# Fitting an antibody to a Salipaludibacillus DUF1858 protein

The surface this antibody Fv covers on the DUF1858 domain-containing protein from Salipaludibacillus includes a methionine-rich hydrophobic patch, loops with exposed backbone and a charged helix. All structures and binding outcomes here come from computation, not from experiments.

Target: MKEISLKTSILELCTAHPDLINIMRDIGFVNITKPGMIQSAGRIMTISKGCRAMGFSVEKVSKQLEQQGFKLTD

Starting antibody: VH: QVQLVQSGAEVKKPGASVKVSCKASGYTFTDYFMHWVRQAPGQGLEWMGNIDPKEGETNYAEKFKNRVTMTRDTSISTAYMELSRLRSDDTAVYYCARQTDTGGAGYWGQGTLVTVSS VL: DIVMTQSPLSLPVTPGEPASISCRSSQNNPEIQFFGSNEWYLQKPGQSPQLLIYKNSERASGVPDRFSGSGSGTDFTLKISRVEAEDVGVYYCFQTGELLRTFGQGTKVEIK

In silico complex, binder last:
Amino acid sequence: MKEISLKTSILELCTAHPDLINIMRDIGFVNITKPGMIQSAGRIMTISKGCRAMGFSVEKVSKQLEQQGFKLTD
Amino acid sequence: QVQLVQSGAEVKKPGASVKVSCKASGYTFTDYFMHWVRQAPGQGLEWMGNIDPKEGETNYAEKFKNRVTMTRDTSISTAYMELSRLRSDDTAVYYCARQTDTGGAGYWGQGTLVTVSS
Amino acid sequence: DIVMTQSPLSLPVTPGEPASISCRSSQNNPEIQFFGSNEWYLQKPGQSPQLLIYKNSERASGVPDRFSGSGSGTDFTLKISRVEAEDVGVYYCFQTGELLRTFGQGTKVEIK
Repeated sequence: MKEISLKTSILELCTAHPDLINIMRDIGFVNITKPGMIQSAGRIMTISKGCRAMGFSVEKVSKQLEQQGFKLTD
Repeated sequence: QVQLVQSGAEVKKPGASVKVSCKASGYTFTDYFMHWVRQAPGQGLEWMGNIDPKEGETNYAEKFKNRVTMTRDTSISTAYMELSRLRSDDTAVYYCARQTDTGGAGYWGQGTLVTVSS
Repeated sequence: DIVMTQSPLSLPVTPGEPASISCRSSQNNPEIQFFGSNEWYLQKPGQSPQLLIYKNSERASGVPDRFSGSGSGTDFTLKISRVEAEDVGVYYCFQTGELLRTFGQGTKVEIK
């Protein structure tokens, strides 16, 4: 189980774990795969901000991530 | 199956408050944000705000921020929207709507007509 | 404040013909760019709204494949490949992707 933080930038997360890109798109962060998006807005965006912005429950996002081998550590 | 059942129609005078309820069944109430949307007669849909029923955290549209309070009672799986200092232009059908796992409001209550008589 | 502008506001159609509705967002800030998701709702006469499209282009459960959504950023389109009589009603686009949400003004689709 790979540990990741709600507060780490999307750029840092996806640099460390490239397989998160498609996982996060499937969760509902649909724009993450647009060219240049991770390197630009992804520098200041986080899973925590995404949950608030999209109205996603952190608990449900955590369960979806665990199904893919990632554990939220916050 | 998911069901959202709202309280009945209300008639109010200007200056009063109204509290509309939305009882949820068929799912774990605390797992999904609940949205409130209204529609004045002959008009379009207007998003009022939402609530995270697990934490009680709310987000309100700026237009309503000073007059709306959204709450919930997790023991009876019920969300509430209270609108104060009512005016005649608050006459509308008020809907609750549950967010899906992936975004989007896939389940809607039947609507509650609130009439504010001037 | 985000404003969602729909075009056209009134759309008379002949059954069997295609229809197209556009929606444009007034803003494209980084949060909307990253987290933004466009949705389409249909409100048939006398009914609550129903979700048609989410995640810009995904059909909700039970929605016929004649409905398709497309677009990204600030410009979104709903297409109906062959309009049926049951498709009449008011169509709304809806923008998410920050704490506040906004509906478009609605497009009334009716049989001419």

Antibody residues are marked HC (heavy chain) or LC (light chain), and unmarked residues are the target's. Numbering is sequential along each chain.

## 1. HC H35E + HC T100I + LC P30L

LC Pro30 in CDR-L1 grazes Ala41 and Met45, while HC His35 and HC Thr100 make no lasting contact. What does swapping all three do?

Result: The candidate is a better predicted binder and is kept. LC Leu30 packs against Ala41, HC Ile100 brushes Phe56, and the CDR-H1 backbone gains hydrogen bonds to Ser57. These gains may outweigh lost salt bridges to Arg52 and Lys60.

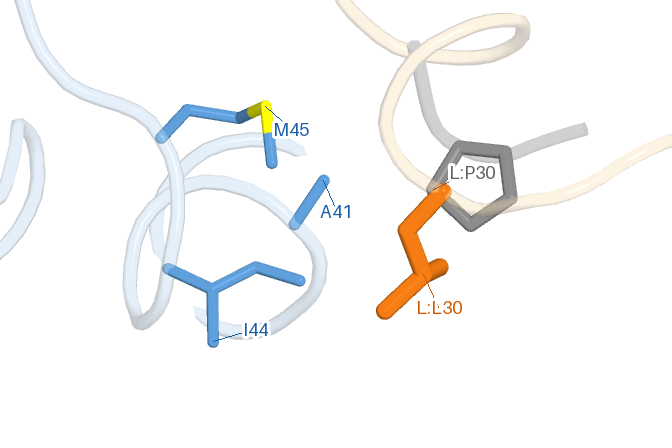
LC P30L is shown with the old side chain gray, the new one orange, and target Ala41, Ile44 and Met45 blue. Here and below, any dashes link polar atoms that lie close in one sampled model; some don't hold up in repeat predictions, and the text doesn't count them.

## 2. HC T30H + HC F33H + LC G97N

In CDR-H1, HC Thr30 bonds to Ser57 through its backbone, and HC Phe33 lies against Arg52, Gly55 and Phe56. LC Gly97 grazes Ala53. Do histidines and an asparagine suit these sites?

Result: The swaps are expected to hurt and are dropped. HC His33 meets Gly55 and Ser57 but leaves Arg52 and Phe56, and HC His30 loses the Ser57 bond. A smaller, polar ring at HC 33 probably covers this loop less well.

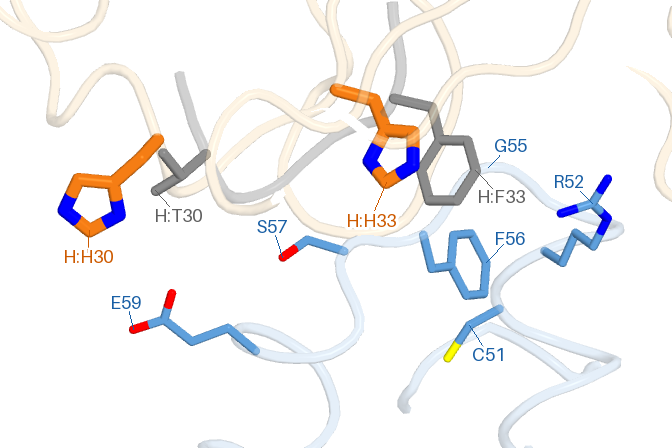
HC F33H + HC T30H appear with Arg52, Gly55, Phe56, Ser57 and Glu59.

## 3. HC Y32Q + HC T102N + LC F34M + LC E98W

LC Phe34 sits among Ile10, Ile32, Met37 and Met45, and LC Glu98 pairs with Arg52. HC Tyr32 rests on Phe56 and Lys60, while HC Thr102 grazes Met54. How does this set fare?

Result: It is predicted to diminish binding and is discarded. LC Met34 loses Ile32 and a backbone bond to Asn31, LC Trp98 gives up the salt bridge, and HC Gln32 only skims Lys60. Lost aromatic packing may contribute.

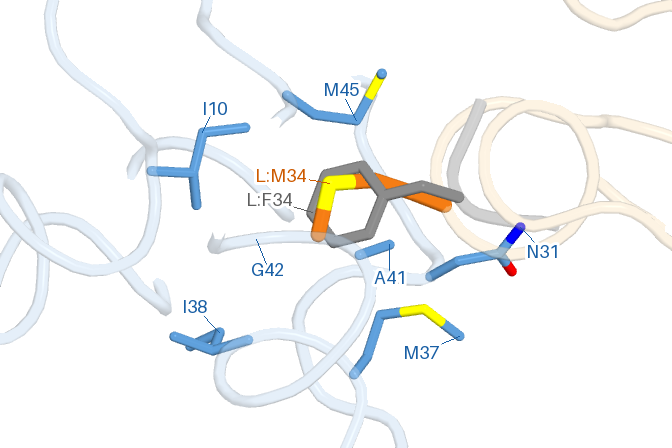
LC F34M is shown among Ile10, Asn31, Met37, Ala41 and Met45.

## 4. HC F33W + HC Q99R + LC T96V + LC E98G

HC Phe33 covers the Gly55 loop, and HC Gln99 in CDR-H3 touches Met54. In CDR-L3, LC Thr96 has no stable contact and LC Glu98 pairs with Arg52. What follows from these swaps?

Result: Together they are predicted to boost binding and carry forward. HC Trp33 hydrogen-bonds to the Phe56 backbone, LC Val96 packs against Met54, and HC Glu57 takes over the Arg52 salt bridge. An indole's hydrogen-bond donor and a nonpolar neighbor for methionine plausibly suit this loop.

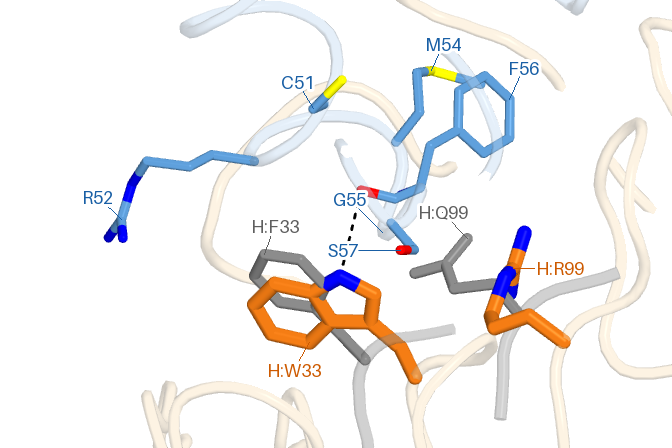
HC F33W + HC Q99R appear beside Arg52, Met54, Gly55 and Phe56.

## 5. HC W33Y + HC E35H + HC T102N + LC R101Y

HC Trp33 and LC Arg101 bond to the backbones of Phe56 and Ala53, respectively. HC Thr102 skims the Ile27 region, and HC Glu35 has no lasting contact. How do their replacements compare?

Result: This poorer predicted binder is set aside. LC Tyr101 keeps the Ala53 bond and HC Asn102 gains one to the Asp26 backbone, but HC Tyr33 loses the Phe56 bond, a possible cause.

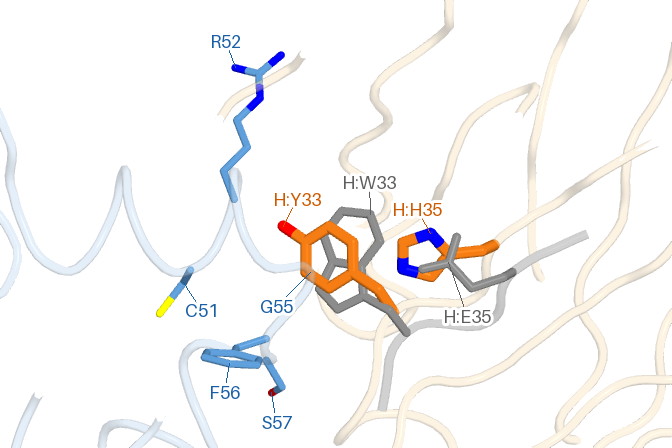
HC W33Y + HC E35H are drawn with Arg52, Gly55, Phe56 and Ser57.

## 6. HC K54S

HC Lys54 in CDR-H2 forms a salt bridge with Glu59. What happens with serine?

Result: The swap is predicted to be deleterious, so lysine stays. HC Ser54 only grazes Ser57 and Glu59, probably lacking both the reach and the charge to engage the acid.

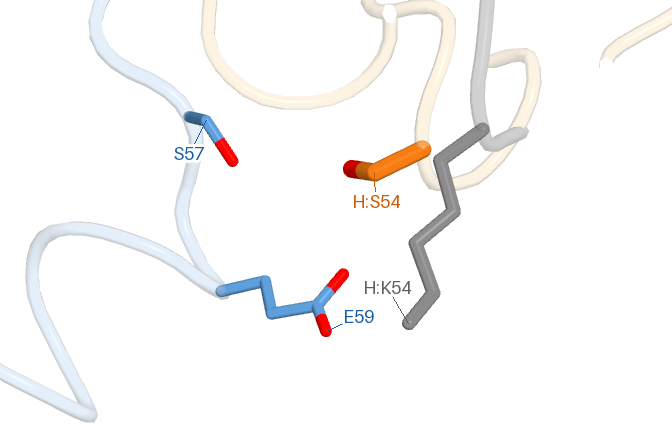
HC K54S is shown near Ser57 and Glu59.

## 7. HC A105L

HC Ala105 in CDR-H3 makes no stable target contact. What does leucine do here?

Result: It is expected to help and joins the best design so far. HC Leu105 also stays off the target, so the effect seems indirect, perhaps through loop shape. HC Thr102 gains a bond to the Ile27 backbone, and HC Asp31 replaces HC Asp101 as the partner of Lys60.

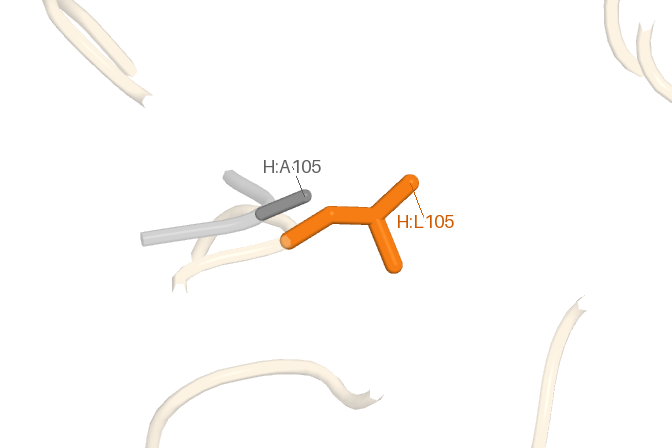
HC A105L is shown with no target residue near enough to draw.

## 8. HC G103L + LC S37N + LC G97K

HC Gly103 brushes Phe56, LC Ser37 skims Val30 and Met54, and LC Gly97 bonds to Ala53 backbone to backbone. How do larger side chains fare?

Result: They are predicted to diminish binding sharply and are dropped. The antibody cannot be placed reliably on the target, so its new contacts are unknown. Crowding or lost glycine flexibility could be responsible.

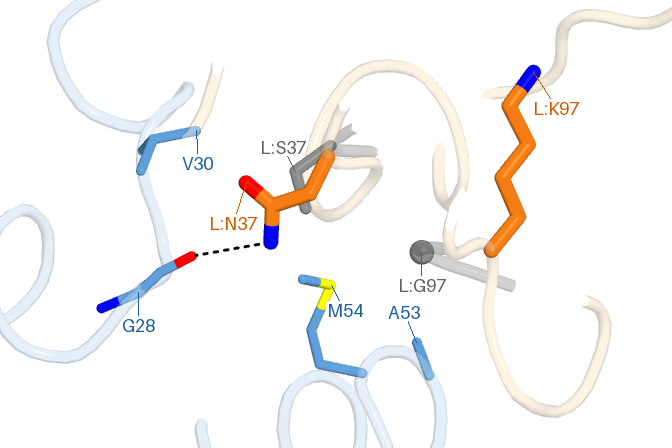
LC S37N + LC G97K appear with Gly28, Val30, Ala53 and Met54.

## 9. LC K55Q

LC Lys55 in CDR-L2 bonds to the backbones of Asp26 and Ile27 and lies along Gly28 and Val30. What does glutamine change?

Result: The candidate is a poorer predicted binder, and lysine remains. LC Gln55 retains only Val30, suggesting that lysine's long, charged side chain better serves those backbone carbonyls.

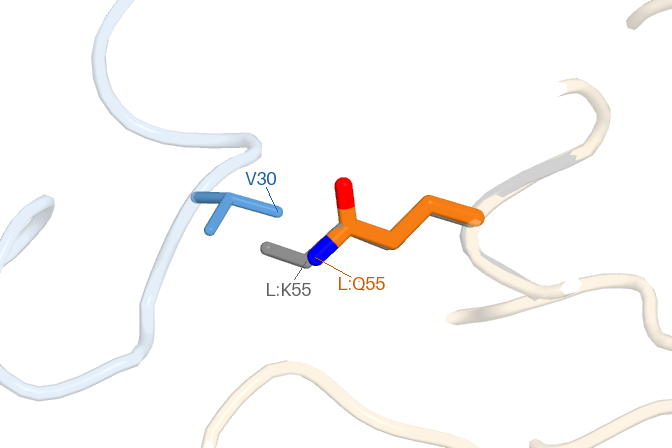
LC K55Q is shown beside Val30, with the old binder overlaid on the new pose.

## 10. HC Y32V + LC L100T + LC R101K

HC Tyr32 rests on Lys60, LC Arg101 bonds to the Ala53 and Met54 backbones, and LC Leu100 has no lasting contact. What comes of trimming them?

Result: The combination is predicted to be beneficial and is kept. LC Lys101 holds the Ala53 bond, HC Arg99 meets Phe56, and Lys60 returns to HC Asp101. The Glu59 salt bridge disappears, however, so the contacts give no clear explanation.

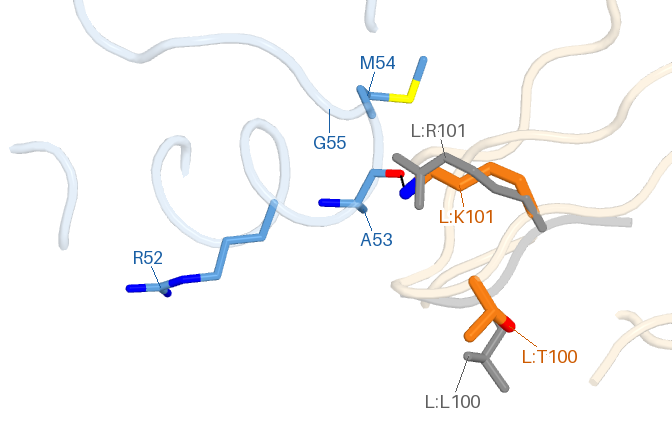
LC R101K + LC L100T are drawn with Arg52, Ala53, Met54 and Gly55.

## 11. HC M34I + LC E58D

Neither HC Met34 in CDR-H1 nor LC Glu58 in CDR-L2 steadily touches the target. Do conservative swaps matter here?

Result: The pair is expected to help and enters the best design so far. Both new residues remain off the target, but HC Lys54 regains Glu59 and LC Phe35 reaches Ile10, possibly through small loop shifts.

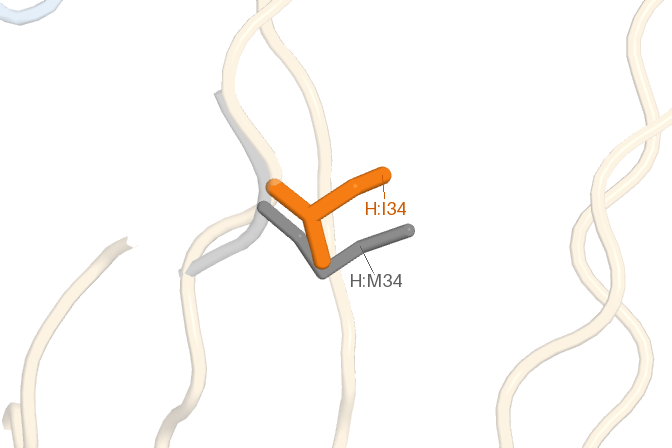
HC M34I appears with no target residue in drawing range.

## 12. HC D31W + HC G103W + LC E31M + LC K55L

HC Asp31 bonds to Ser57 and sits against the like-charged Glu59, while HC Gly103 brushes Phe56. LC Glu31 touches Ala53, and LC Lys55 bonds to the Asp26 backbone. How do hydrophobic replacements perform?

Result: This much poorer predicted binder is discarded. HC Trp31 spreads over Glu59, Lys60 and Lys63, yet bonds to the Asp26, Ile27 and Met54 backbones vanish. The added packing apparently cannot compensate.

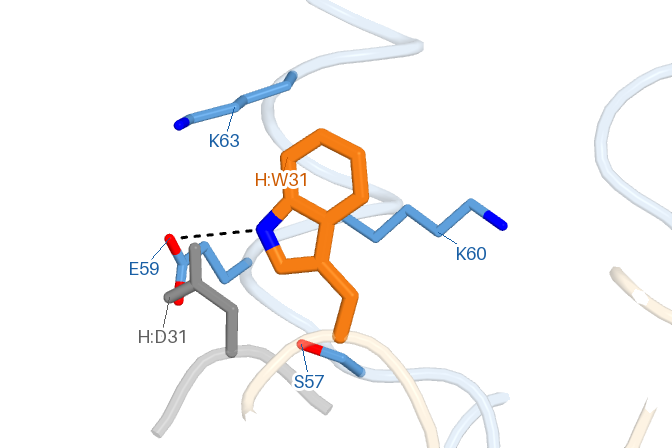
HC D31W is shown with Ser57, Glu59, Lys60 and Lys63.

## 13. HC D31W + LC G36T + LC L99W

HC Asp31 neighbors Glu59, the LC Gly36 backbone bonds to Asn31, and LC Leu99 leans on Arg52. What does extra bulk do?

Result: It is expected to hurt considerably and is not kept. HC Trp31 and LC Thr36 add hydrogen bonds to Glu59 and Asn31, and LC Trp99 moves to Ala53. LC Leu30 loses Ala41 and Met45, which may signal a displaced CDR-L1.

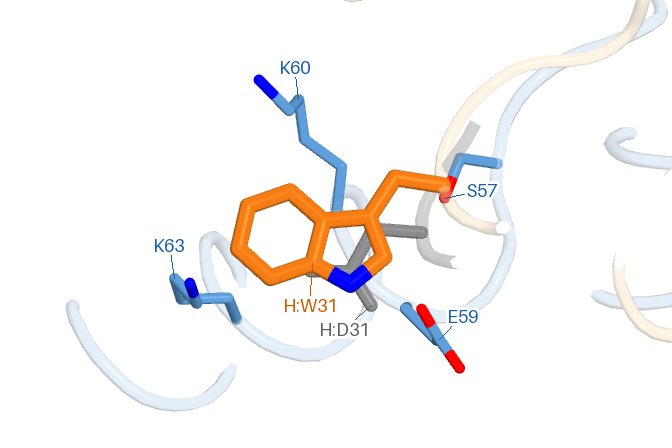
HC D31W appears beside Ser57, Glu59, Lys60 and Lys63.

## 14. LC Q33R + LC V96A

LC Gln33 bonds to Asn31 through its backbone, and LC Val96 packs against Met54. What if one grows and the other shrinks?

Result: The pair is predicted to be strongly deleterious and is dropped. LC Arg33 keeps its bond, while LC Ala96 merely grazes Ala53 and Met54. Looser packing or the added charge could be the cause.

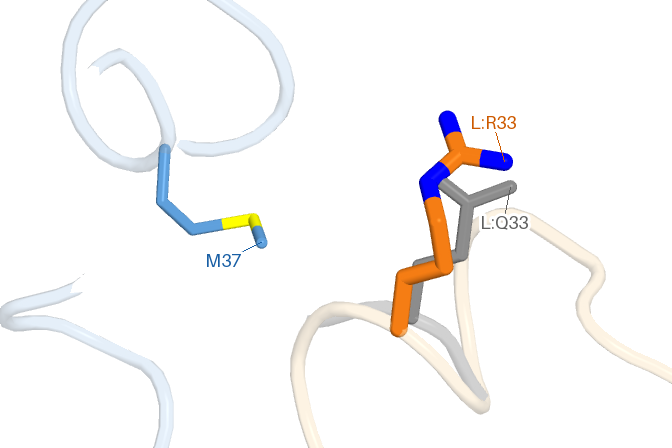
LC Q33R is drawn with Met37.

## 15. HC W33F + HC R99L + LC G98E

HC Trp33, HC Arg99 and LC Gly98 bond to the backbones of Phe56, Met54 and Ala53, respectively. How does the interface respond to these swaps?

Result: They are predicted to diminish binding greatly and are rejected. HC Phe33 and HC Leu99 both lie against Gly55 and Phe56, but each swapped position loses its hydrogen bond. This stretch seems to need polar partners as well as cover.

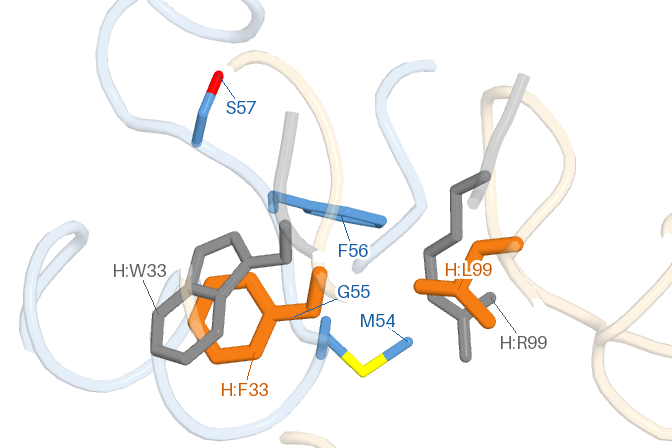
HC W33F + HC R99L appear with Met54, Gly55, Phe56 and Ser57.

## 16. HC N59V + LC L30W + LC G36R

LC Leu30 rests on Ala41 and Met45, LC Gly36 bonds to Asn31, and HC Asn59 has no stable contact. How does this candidate compare?

Result: It is a far poorer predicted binder and is set aside. LC Arg36 keeps the Asn31 bond, but LC Trp30 shifts to Met37 and LC Phe35 leaves Ile10. Larger residues may unseat CDR-L1.

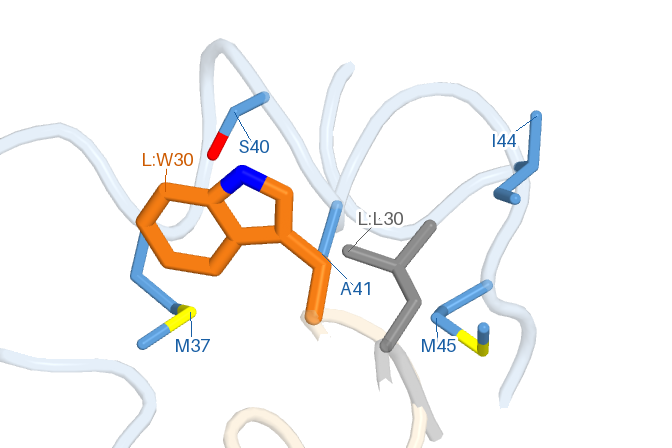
LC L30W is shown among Met37, Ala41, Ile44 and Met45.

## 17. LC L30I + LC N38V + LC K101F

LC Leu30 touches Ala41 and Met45, LC Asn38 makes no lasting contact, and LC Lys101 bonds to the Ala53 backbone. What do these nonpolar swaps bring?

Result: They are expected to hurt substantially and are dropped. LC Ile30 keeps both partners, while LC Phe101 trades its bond for packing against Ala53 and Met54. Losing that donor may matter, as may HC Trp33 losing its Phe56 bond.

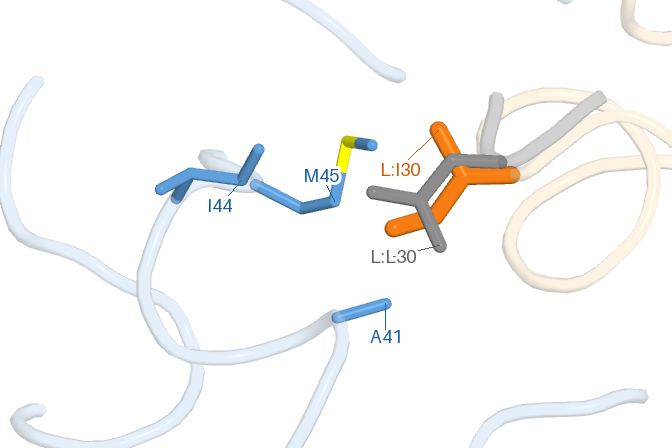
LC L30I appears beside Ala41, Ile44 and Met45.

## 18. HC D101L + HC T102H

In CDR-H3, HC Asp101 pairs with Lys60, while HC Thr102 touches Phe56 and bonds to Gln64 and the Ile27 backbone. How do leucine and histidine fare?

Result: The pair is predicted to be highly deleterious and is discarded. HC Leu101 only packs against Lys60, and HC His102 bonds to the Asp26 and Ile27 backbones but leaves Gln64 and Phe56. The missing salt bridge probably contributes.

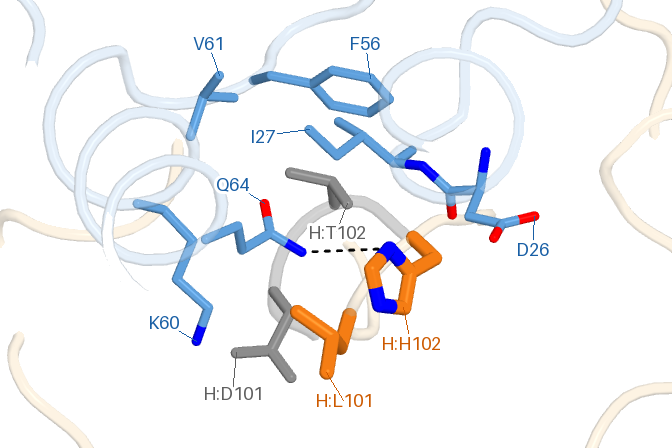
HC T102H + HC D101L are drawn with Asp26, Ile27, Phe56, Lys60 and Gln64.

## The resulting design

Candidate 11 is the overall best and a far better predicted binder than the start. It combines the swaps of candidates 1, 4, 7, 10 and 11.

Its sequence: VH: QVQLVQSGAEVKKPGASVKVSCKASGYTFTDVWIEWVRQAPGQGLEWMGNIDPKEGETNYAEKFKNRVTMTRDTSISTAYMELSRLRSDDTAVYYCARRIDTGGLGYWGQGTLVTVSS VL: DIVMTQSPLSLPVTPGEPASISCRSSQNNLEIQFFGSNEWYLQKPGQSPQLLIYKNSDRASGVPDRFSGSGSGTDFTLKISRVEAEDVGVYYCFQVGGLTKTFGQGTKVEIK

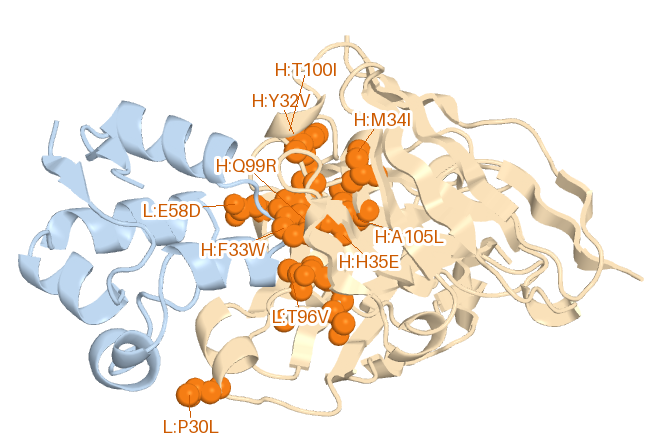
The whole complex shows the target in pale blue, the antibody in pale orange and the changed side chains as orange spheres.

## What this target wants

On the hydrophobic patch around Ile10, Met37, Ala41 and Met45, the predictions favor aromatic LC Phe34 and LC Phe35, with a medium aliphatic side chain at LC 30. Valine at LC 96 covers nearby Met54.

They also favor hydrogen-bond donors facing exposed backbone: HC Trp33, HC Arg99 and LC Lys101 along Ala53 to Phe56, and LC Lys55 and HC Thr102 at Asp26 and Ile27. Opposite charges complete the modelled interface, pairing HC Lys54 with Glu59, HC Glu57 with Arg52 and HC Asp101 with Lys60. Away from the target, leucine is preferred to alanine at HC 105.

The predictions argue against trading these polar partners for hydrophobic bulk, or enlarging the glycines at HC 103 and LC 36, 97 and 98. Only HC 54, HC 105 and LC 55 are tested alone, so the other preferences are inferred from grouped swaps and modelled contacts.